Substitutions in a minibinder against Jeotgalibaca acylphosphatase

The target is acylphosphatase from Jeotgalibaca.

Target sequence: MENVKIVVQGKVQGVGFRYHTKTLADQIGILGTVENQSDGSVLIHASSNKEDLQTFVSQLKNKKPSFAVIDDVTVTTENDLPNYNSFKIVYP

Starting binder: MSLEELMKKVAELVSIIEAGGEGAREAARETLKLLKEFMKEKFGVEEIDEKPFEDAIKDPSSKEKVFRLKLERDRVYDKALELEAAQQ

Here is the predicted structure of the unmutated complex.
């Protein structure tokens, strides 16, 4: 099991991107959270095996909602994520 | 109207709110009105938390209050998408 922090920048809020992210995560078996940040980006915390995480990141880029625009995806390893039991949209 | 059309109209209103000038207060009012009317007309539900909109109307220069309005907008969109999926 690996834990990653994914930050997605672009026109990604107000376009259904979080629901799309949850749908993909549930299909692949990714555990974690997705939330909008005040700077306009989307923050994803994701836990799974390495292969499924690579698939998840690829599909986020390739299966986005039609009028979302992804400018950048940053993926970093995290050591301190909770033990998630599901993938949830969170509202800070 | 469709959810996509709603999202486009609301994006224009939120842009006015974020600019912080004249019209920001009315744009926040109109955003709440559009979201409520859409959800009621399309799905027959009235589950919208009006407080973030009321707070932004009272103080549209507050970036925190505008962010809270945008969070509730997005919660409404998440609910609408869930309800559309359930009807298919």
């Amino acid at each position: 099991m690996e834990n990653v922090k994914i930050v997605v920048q672009g026109k990604v809020q107000g376009v259904g991107f979080r629901y799309h992210t949850k749908t993909l995560a549930d299909q692949i078996g990714i555990l974690g959270t997705v939330e909008n940040q005040s700077d306009g980006s989307v923050l994803i915390h994701a836990s799974s095996n390495k292969e499924d995480l690579q698939t998840f990141v690829s599909q986020l880029k390739n299966k986005k909602p039609s009028f979302a625009v992804i400018d950048d995806v940053t993926v970093t390893t995290e050591n301190d994520l909770p033990n998630y039991n599901s993938f949830k949209i969170v509202y800070p | 109207m469709s959810l996509e059309e709603l999202m486009k109209k609301v994006a224009e209103l939120v842009s006015i709110i974020e600019a912080g000038g004249e019209g920001a207060r009315e744009a926040a009012r109109e955003t709440l009105k559009l979201l409520k009317e859409f959800m009621k007309e399309k799905f027959g539900v009235e589950e919208i938390d009006e407080k973030p909109f009321e707070d932004a109307i009272k103080d549209p220069s507050s970036k925190e209050k505008v962010f809270r309005l945008k969070l509730e907008r997005d919660r409404v969109y998440d609910k609408a998408l869930e309800l559309e999926a359930a009807q298919q």

All structures and effects reported here are computed predictions rather than measurements.

1. The first candidate is L81Q/E82D, in binder helix 4. L81 packs against target Y19, and E82 only grazes that ring. Introducing the pair raises the predicted affinity, and this candidate becomes the template. Q81 and D82 meet Y19 much as their predecessors do. Nearby, binder D74 gains packing and a salt bridge with target R18 while losing its hydrogen bond to the backbone of target G14. That charge pairing may help, but neither substitution can be credited alone.

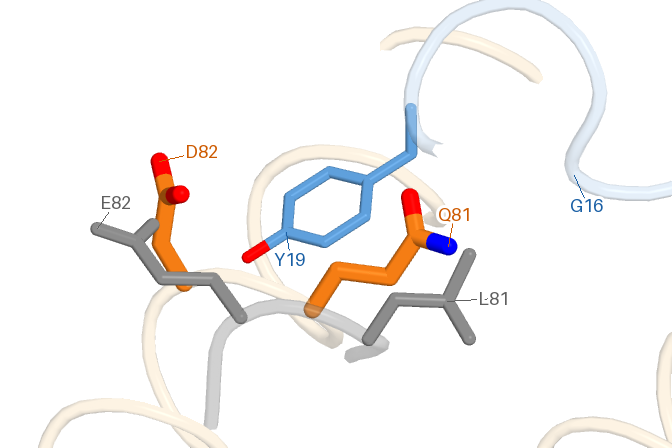
L81Q/E82D beside target G16 and Y19, with old side chains in gray, new ones in orange and target residues in blue. Here and below, any dashes link polar atoms that lie close in one sampled model; some don't hold up in repeat predictions, and the text doesn't count them.

2. Consider Q81M, which replaces the amide resting on target Y19 with a flexible, nonpolar side chain. Relative to the template, predicted affinity is essentially unchanged, and Q81 stays. M81 reaches target G16 as well as Y19, and binder D82 gains a hydrogen bond to Y19. The added contacts bring no evident benefit.

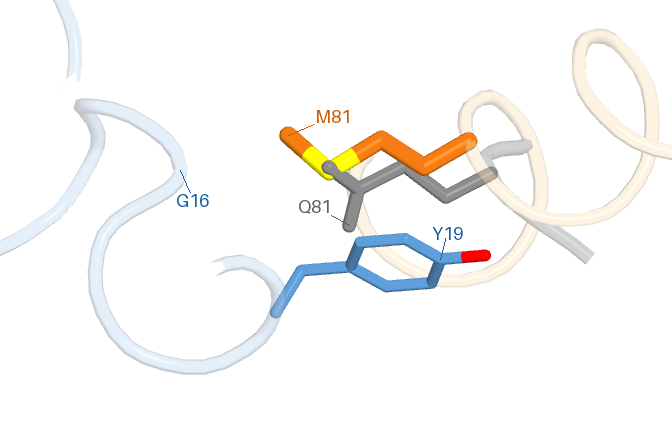
Q81M with target G16 and Y19.

3. M7T alters binder helix 1, where M7 lies against the target loop residues V15 and G16. Modelled binding after this substitution is far worse than the template's. The candidate has no reliable placement on the target, so its contacts cannot be read. Threonine is short, polar and less suited to a helix, and it plausibly cannot supply methionine's nonpolar reach.

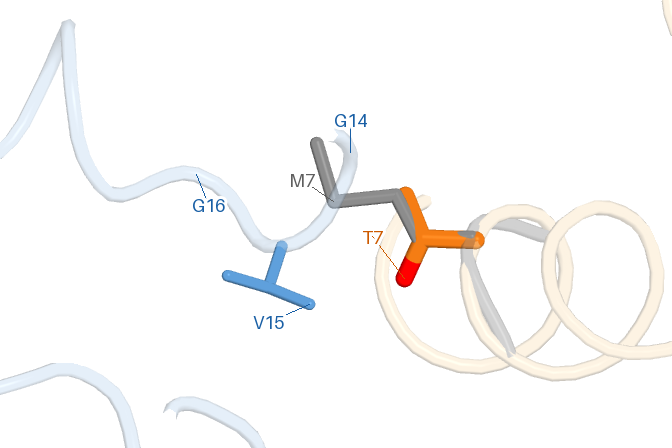
M7T overlaid on the template's pose, with target G14, V15 and G16.

4. L71D puts a carboxylate in helix 4 where leucine packs against P92, the target's last residue. Introducing it raises the predicted affinity greatly, and the candidate becomes the template. D71 retains the P92 contact and adds a salt bridge to target R18 and a hydrogen bond to target N36. Binder D74 gives up R18 and recovers its bond to the G14 backbone, while binder F67 extends onto target N36 and binder D82 hydrogen bonds to target Y19. The likely explanation is that aspartate satisfies polar groups that leucine cannot, freeing D74 to engage the loop.

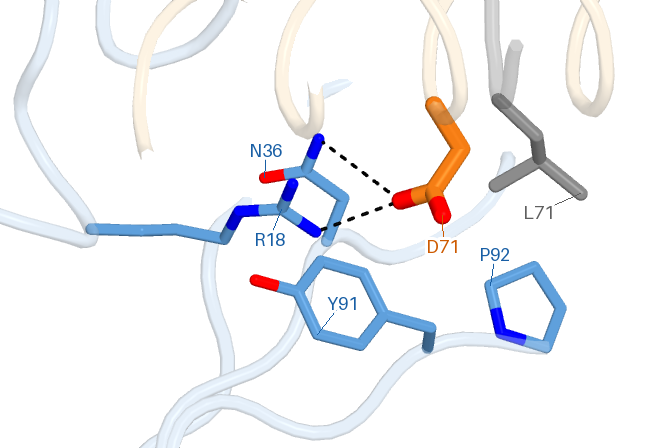
L71D with target R18, N36, Y91 and P92.

5. Consider M7Y. In the present template, binder M7 touches both V15 and F67 of the target. The computed affinity is lowered, so methionine stays. Y7 keeps the V15 contact but loses target F67. Together with the threonine result, this suggests that the site suits a long, flexible, nonpolar side chain better than either a short one or a rigid ring.

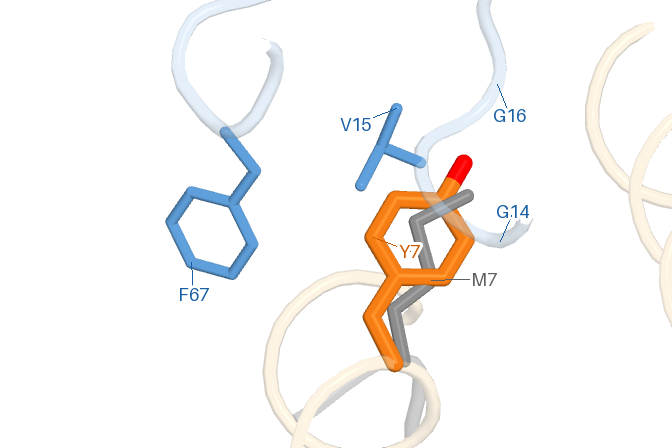
M7Y with target G14, V15, G16 and F67.

6. E4I/F67Y changes both ends of a confusingly numbered set of contacts: binder E4, in helix 1, packs on target F67, while binder F67, in helix 4, covers target N36, Q37, S38 and P92. Predicted binding is far worse than the template's, and the pair is dropped. I4 leaves target F67 and only brushes target S66, and Y67 loses N36. Also gone are the binder's D71 bond to N36, D78 packing on I89 and D82 bond to Y19. The extra hydroxyl may shift helix 4, but the effect of I4 cannot be separated out.

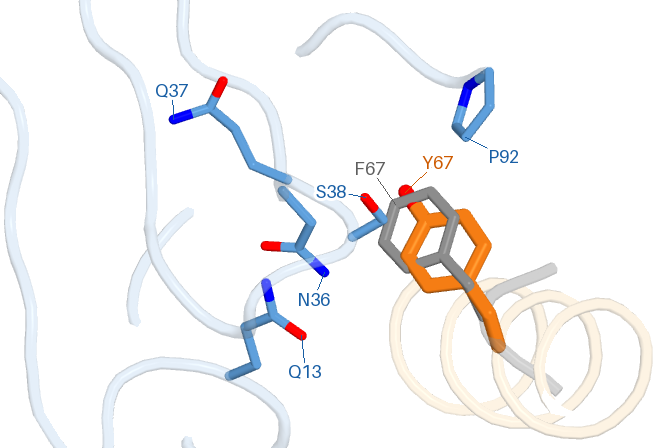
F67Y with target Q13, N36, Q37, S38 and P92.

7. D78L replaces a helix 4 aspartate that forms a salt bridge with target R18, hydrogen bonds to target Y91 and packs against target I89. Introducing leucine sharply lowers the predicted affinity, and D78 is kept. No dependable bound arrangement emerges. Leucine is of broadly similar size but can neither pair with arginine nor accept a hydrogen bond, which probably accounts for the loss.

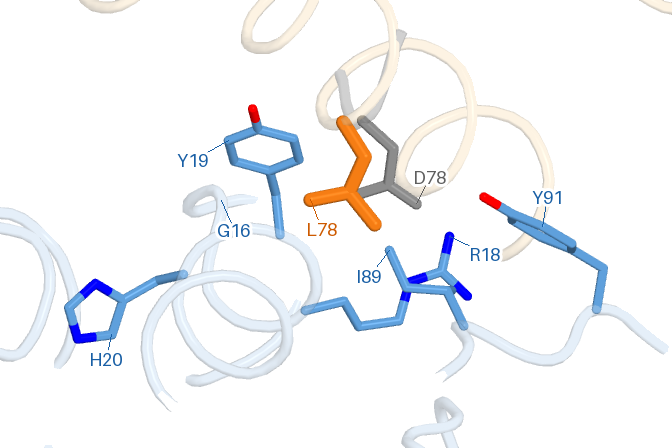
D78L overlaid on the template's pose, with nearby target residues including R18, Y19, I89 and Y91.

8. Consider D78W, which puts a large aromatic ring in place of the same carboxylate among target R18, I89 and Y91. Expected affinity falls far below the template's, and the binding mode is again uncertain. Tryptophan can stack against arginine or tyrosine in principle, but here that apparently does not make up for the missing charge, and its bulk may add crowding.

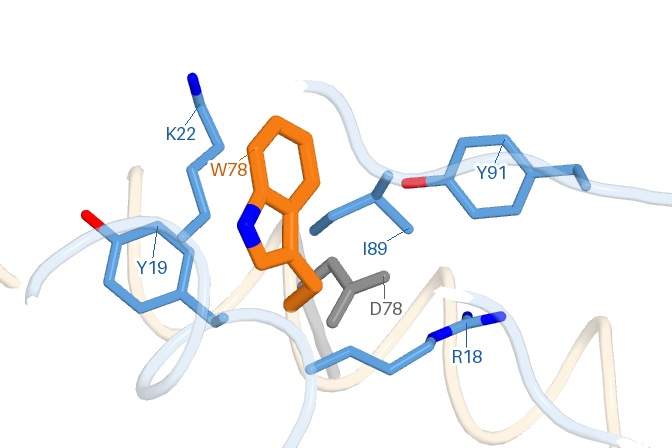
D78W overlaid on the template's pose, with target R18, Y19, K22, I89 and Y91.

9. D74L/R75Y changes neighboring residues in helix 4. D74 hydrogen bonds to target N36 and the G14 backbone, and R75 lies against target Y91. Modelled binding is far worse than the template's, so neither is carried forward. The prediction does not settle on a trustworthy complex. Leucine cannot make the hydrogen bonds of D74, a plausible cause, although tyrosine at 75 could also be responsible.

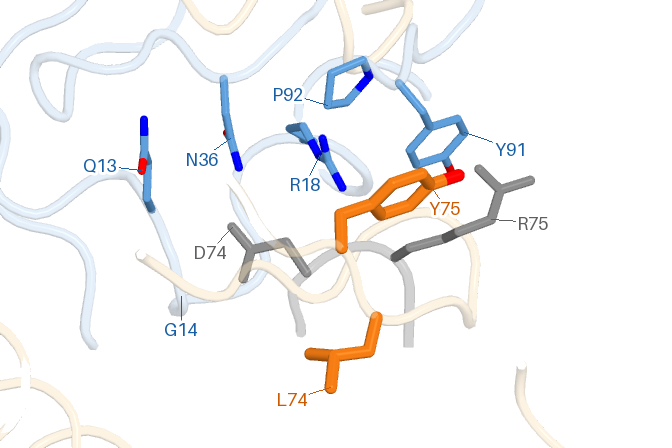
D74L/R75Y overlaid on the template's pose, with target Q13, G14, R18, N36, Y91 and P92.

10. E4S/D78Q shortens the binder side chain on target F67 and swaps the carboxylate at target R18, I89 and Y91 for a longer, neutral amide. Introducing the pair greatly lowers the predicted affinity and leaves the binder's position unresolved. The template stands. Glutamine can hydrogen bond but cannot form a salt bridge, so the result fits a need for charge at 78, with the caveat that S4 may contribute.

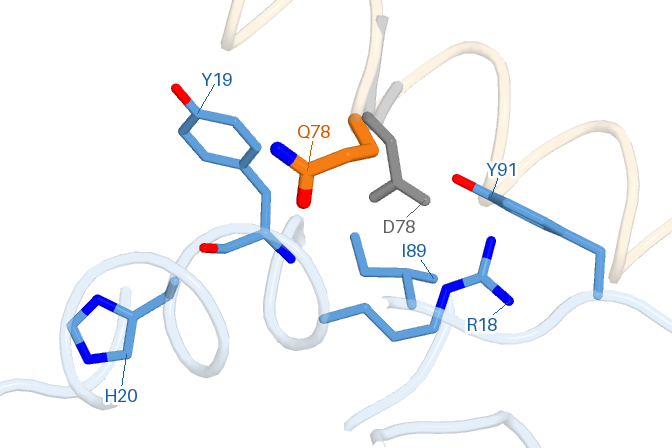
D78Q overlaid on the template's pose, with target R18, Y19, H20, I89 and Y91.

11. Consider K8R, at a helix 1 lysine that rests on target F67. Predicted affinity is neither raised nor lowered, and K8 remains. R8 packs on the same ring. Both residues are long and positively charged, so they probably present a similar surface to it.

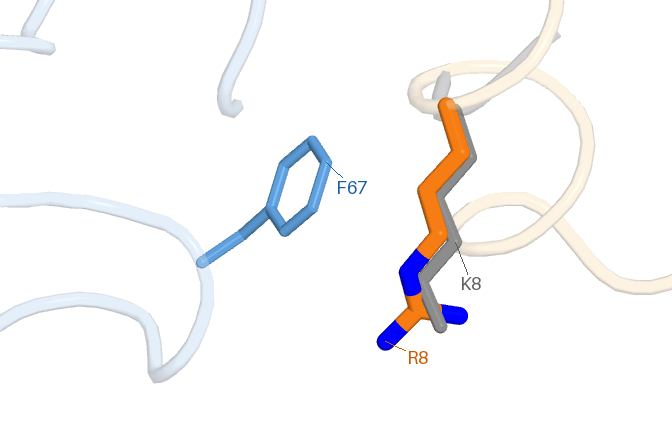
K8R with target F67.

12. Y77L removes the helix 4 aromatic ring that lies over target G14. Computed binding is far worse than the template's, and tyrosine is retained. L77 still touches G14, but binder D78 loses target I89, and binder D82 loses both its packing and its hydrogen bond with target Y19. Glycine leaves the backbone exposed, and a flat ring may sit on it in a way that positions the rest of the helix better than a branched side chain can.

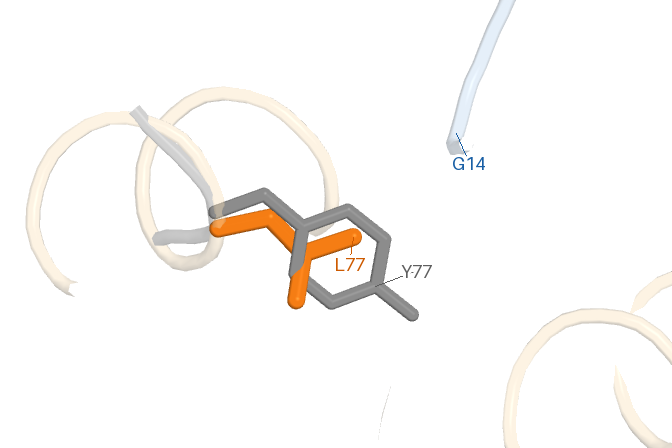
Y77L with target G14.

13. Q81L restores the starting residue at 81. In the present template, Q81 packs on target Y19 and hydrogen bonds to the backbone of target G16. Introducing leucine raises the predicted affinity, and this candidate becomes the template. L81 keeps the Y19 contact without the hydrogen bond. Its shape or helix preference may suit the site, though nonpolar character alone is an incomplete explanation, since methionine earlier made no difference. The result hints that E82D drove the gain in candidate 1, but D71 has since changed the background.

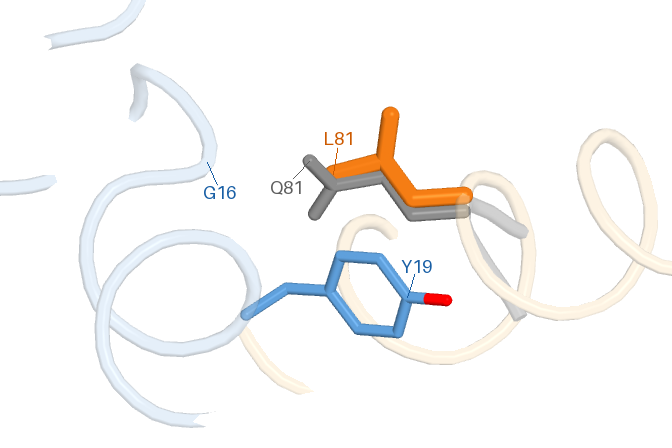
Q81L with target G16 and Y19.

14. Consider F67W/D82I. Binder F67 covers target N36, Q37 and S38, and D82 packs against target Y19. Relative to the template, expected affinity is much lower, and the pair is set aside. W67 holds Q37 and S38 but not N36, while I82 still meets Y19. Binder R73 and L81 gain packing on target G14 and G16 respectively, but D71 loses its bond to N36 and D78 loses I89. These losses echo candidate 6 and suggest that a larger ring at 67 displaces the helix, although neither candidate isolates that change.

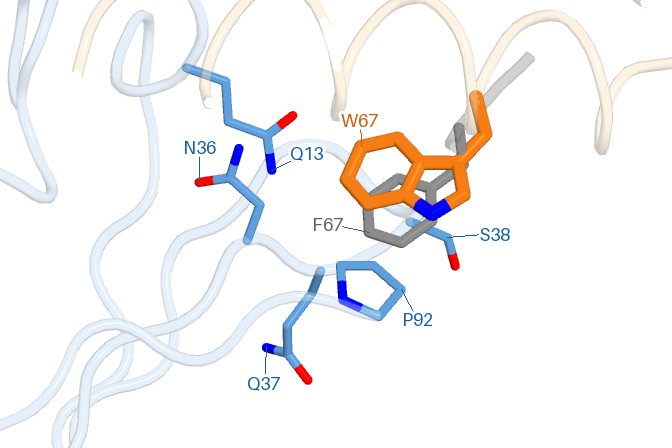
F67W with target Q13, N36, Q37, S38 and P92.

15. A85K lengthens a residue near the end of helix 4 that only skims target Y19. Predicted binding is on par with the template's, and alanine stays. K85 makes equally marginal contact, so the position probably lies too far toward the edge for the added length and charge to matter.

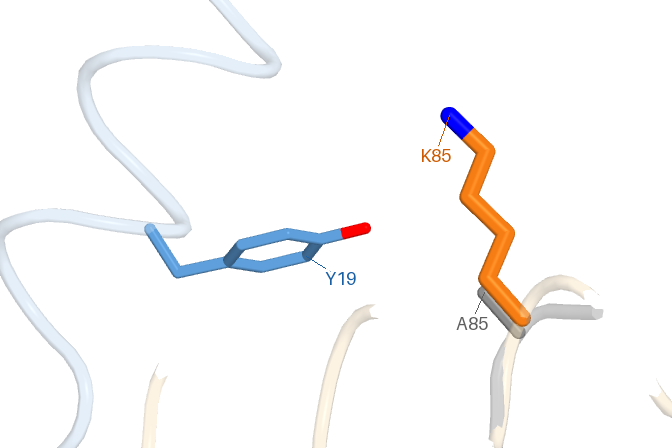
A85K with target Y19.

16. E4M removes the charge from the helix 1 residue packed against target F67. Introducing it leaves the modelled affinity about the same, so E4 is kept. M4 packs on the same ring, which suggests that this contact relies on the carbon portion of the side chain and does not need the carboxylate.

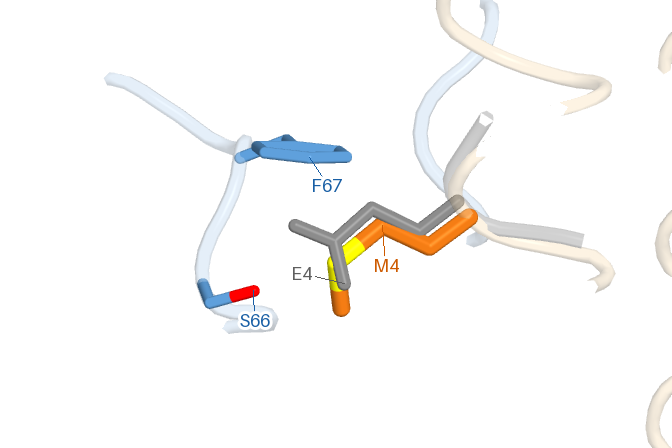
E4M with target S66 and F67.

17. Consider K8V, which replaces the lysine on target F67 with a short, branched, neutral residue. Predicted affinity is comparable to the template's, and K8 again remains. V8 still reaches the ring. With arginine also tolerated, neither length nor charge appears critical here.

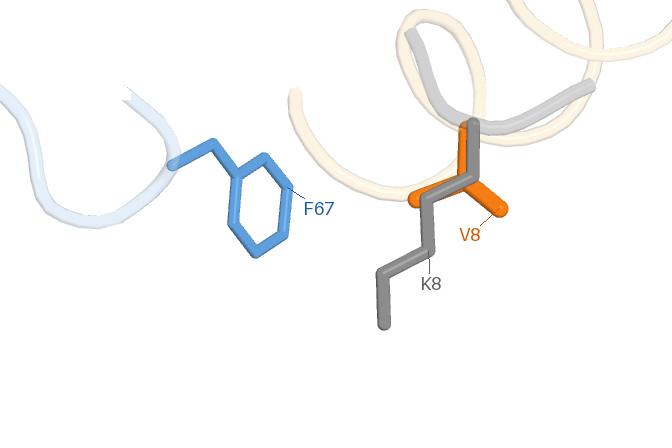
K8V with target F67.

18. F67A removes the binder ring that covers target N36, Q37 and S38. Computed binding is far worse than the template's, and phenylalanine is retained. A67 makes no lasting contact with the target. Binder D71 also loses its salt bridge to R18 and its bond to N36, and D78 comes away from I89. This single substitution suggests that the ring both supplies packing and holds the neighboring aspartates in place.

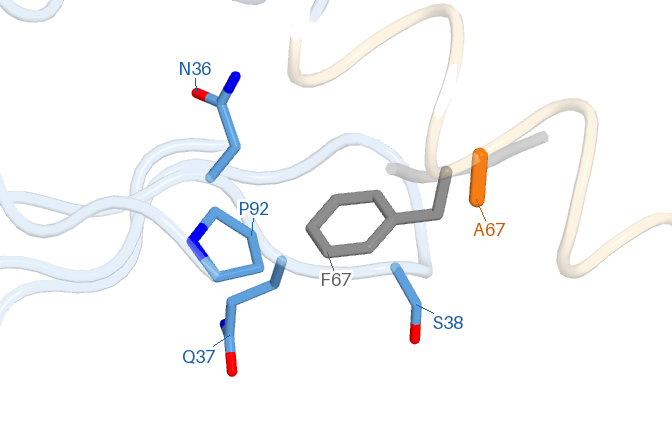
F67A with target N36, Q37, S38 and P92.

The best design overall is candidate 13, which differs from the start only by L71D/E82D. Its interface is modelled with confidence, and its predicted binding is far better than that of the starting binder.

Final binder: MSLEELMKKVAELVSIIEAGGEGAREAARETLKLLKEFMKEKFGVEEIDEKPFEDAIKDPSSKEKVFRLKDERDRVYDKALDLEAAQQ

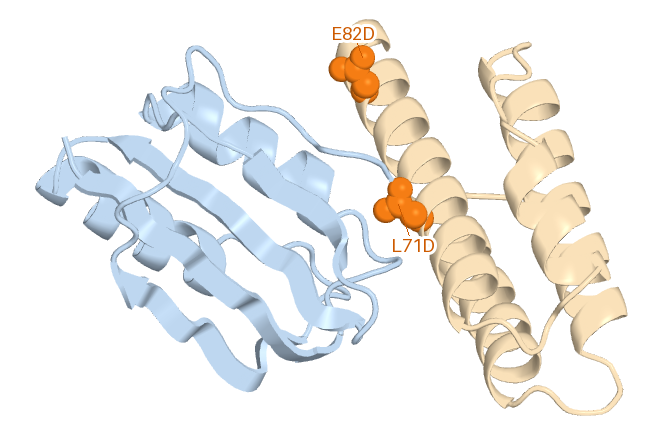
The whole final complex, with the target in pale blue, the binder in pale orange and the side chains that differ from the start as orange spheres.

For this target, the predictions favor a helix that presents a row of short acidic side chains to the region around R18 and N36. Binder D71 engages both of those residues, D74 bonds to N36 and the G14 backbone, and D78 pairs with R18 and bonds to Y91. The evidence is clearest at 71 and 78, where single substitutions favor aspartate over nonpolar residues. D74 is changed only together with R75, which packs on target Y91.

Around this polar center, the predictions favor closely fitted packing: binder F67 across target N36 to S38, the Y77 ring over target G14, flexible M7 on target V15, and L81 against target Y19, with D82 alongside. The binder's edges appear more permissive, accepting methionine at 4, arginine or valine at 8 and lysine at 85 without predicted gain. The changes to avoid are removing the central carboxylates, giving up the rings at binder 67 or 77, and placing a short polar residue or a rigid ring at 7. Larger rings at binder 67 also look unfavorable, though they appear only in paired substitutions.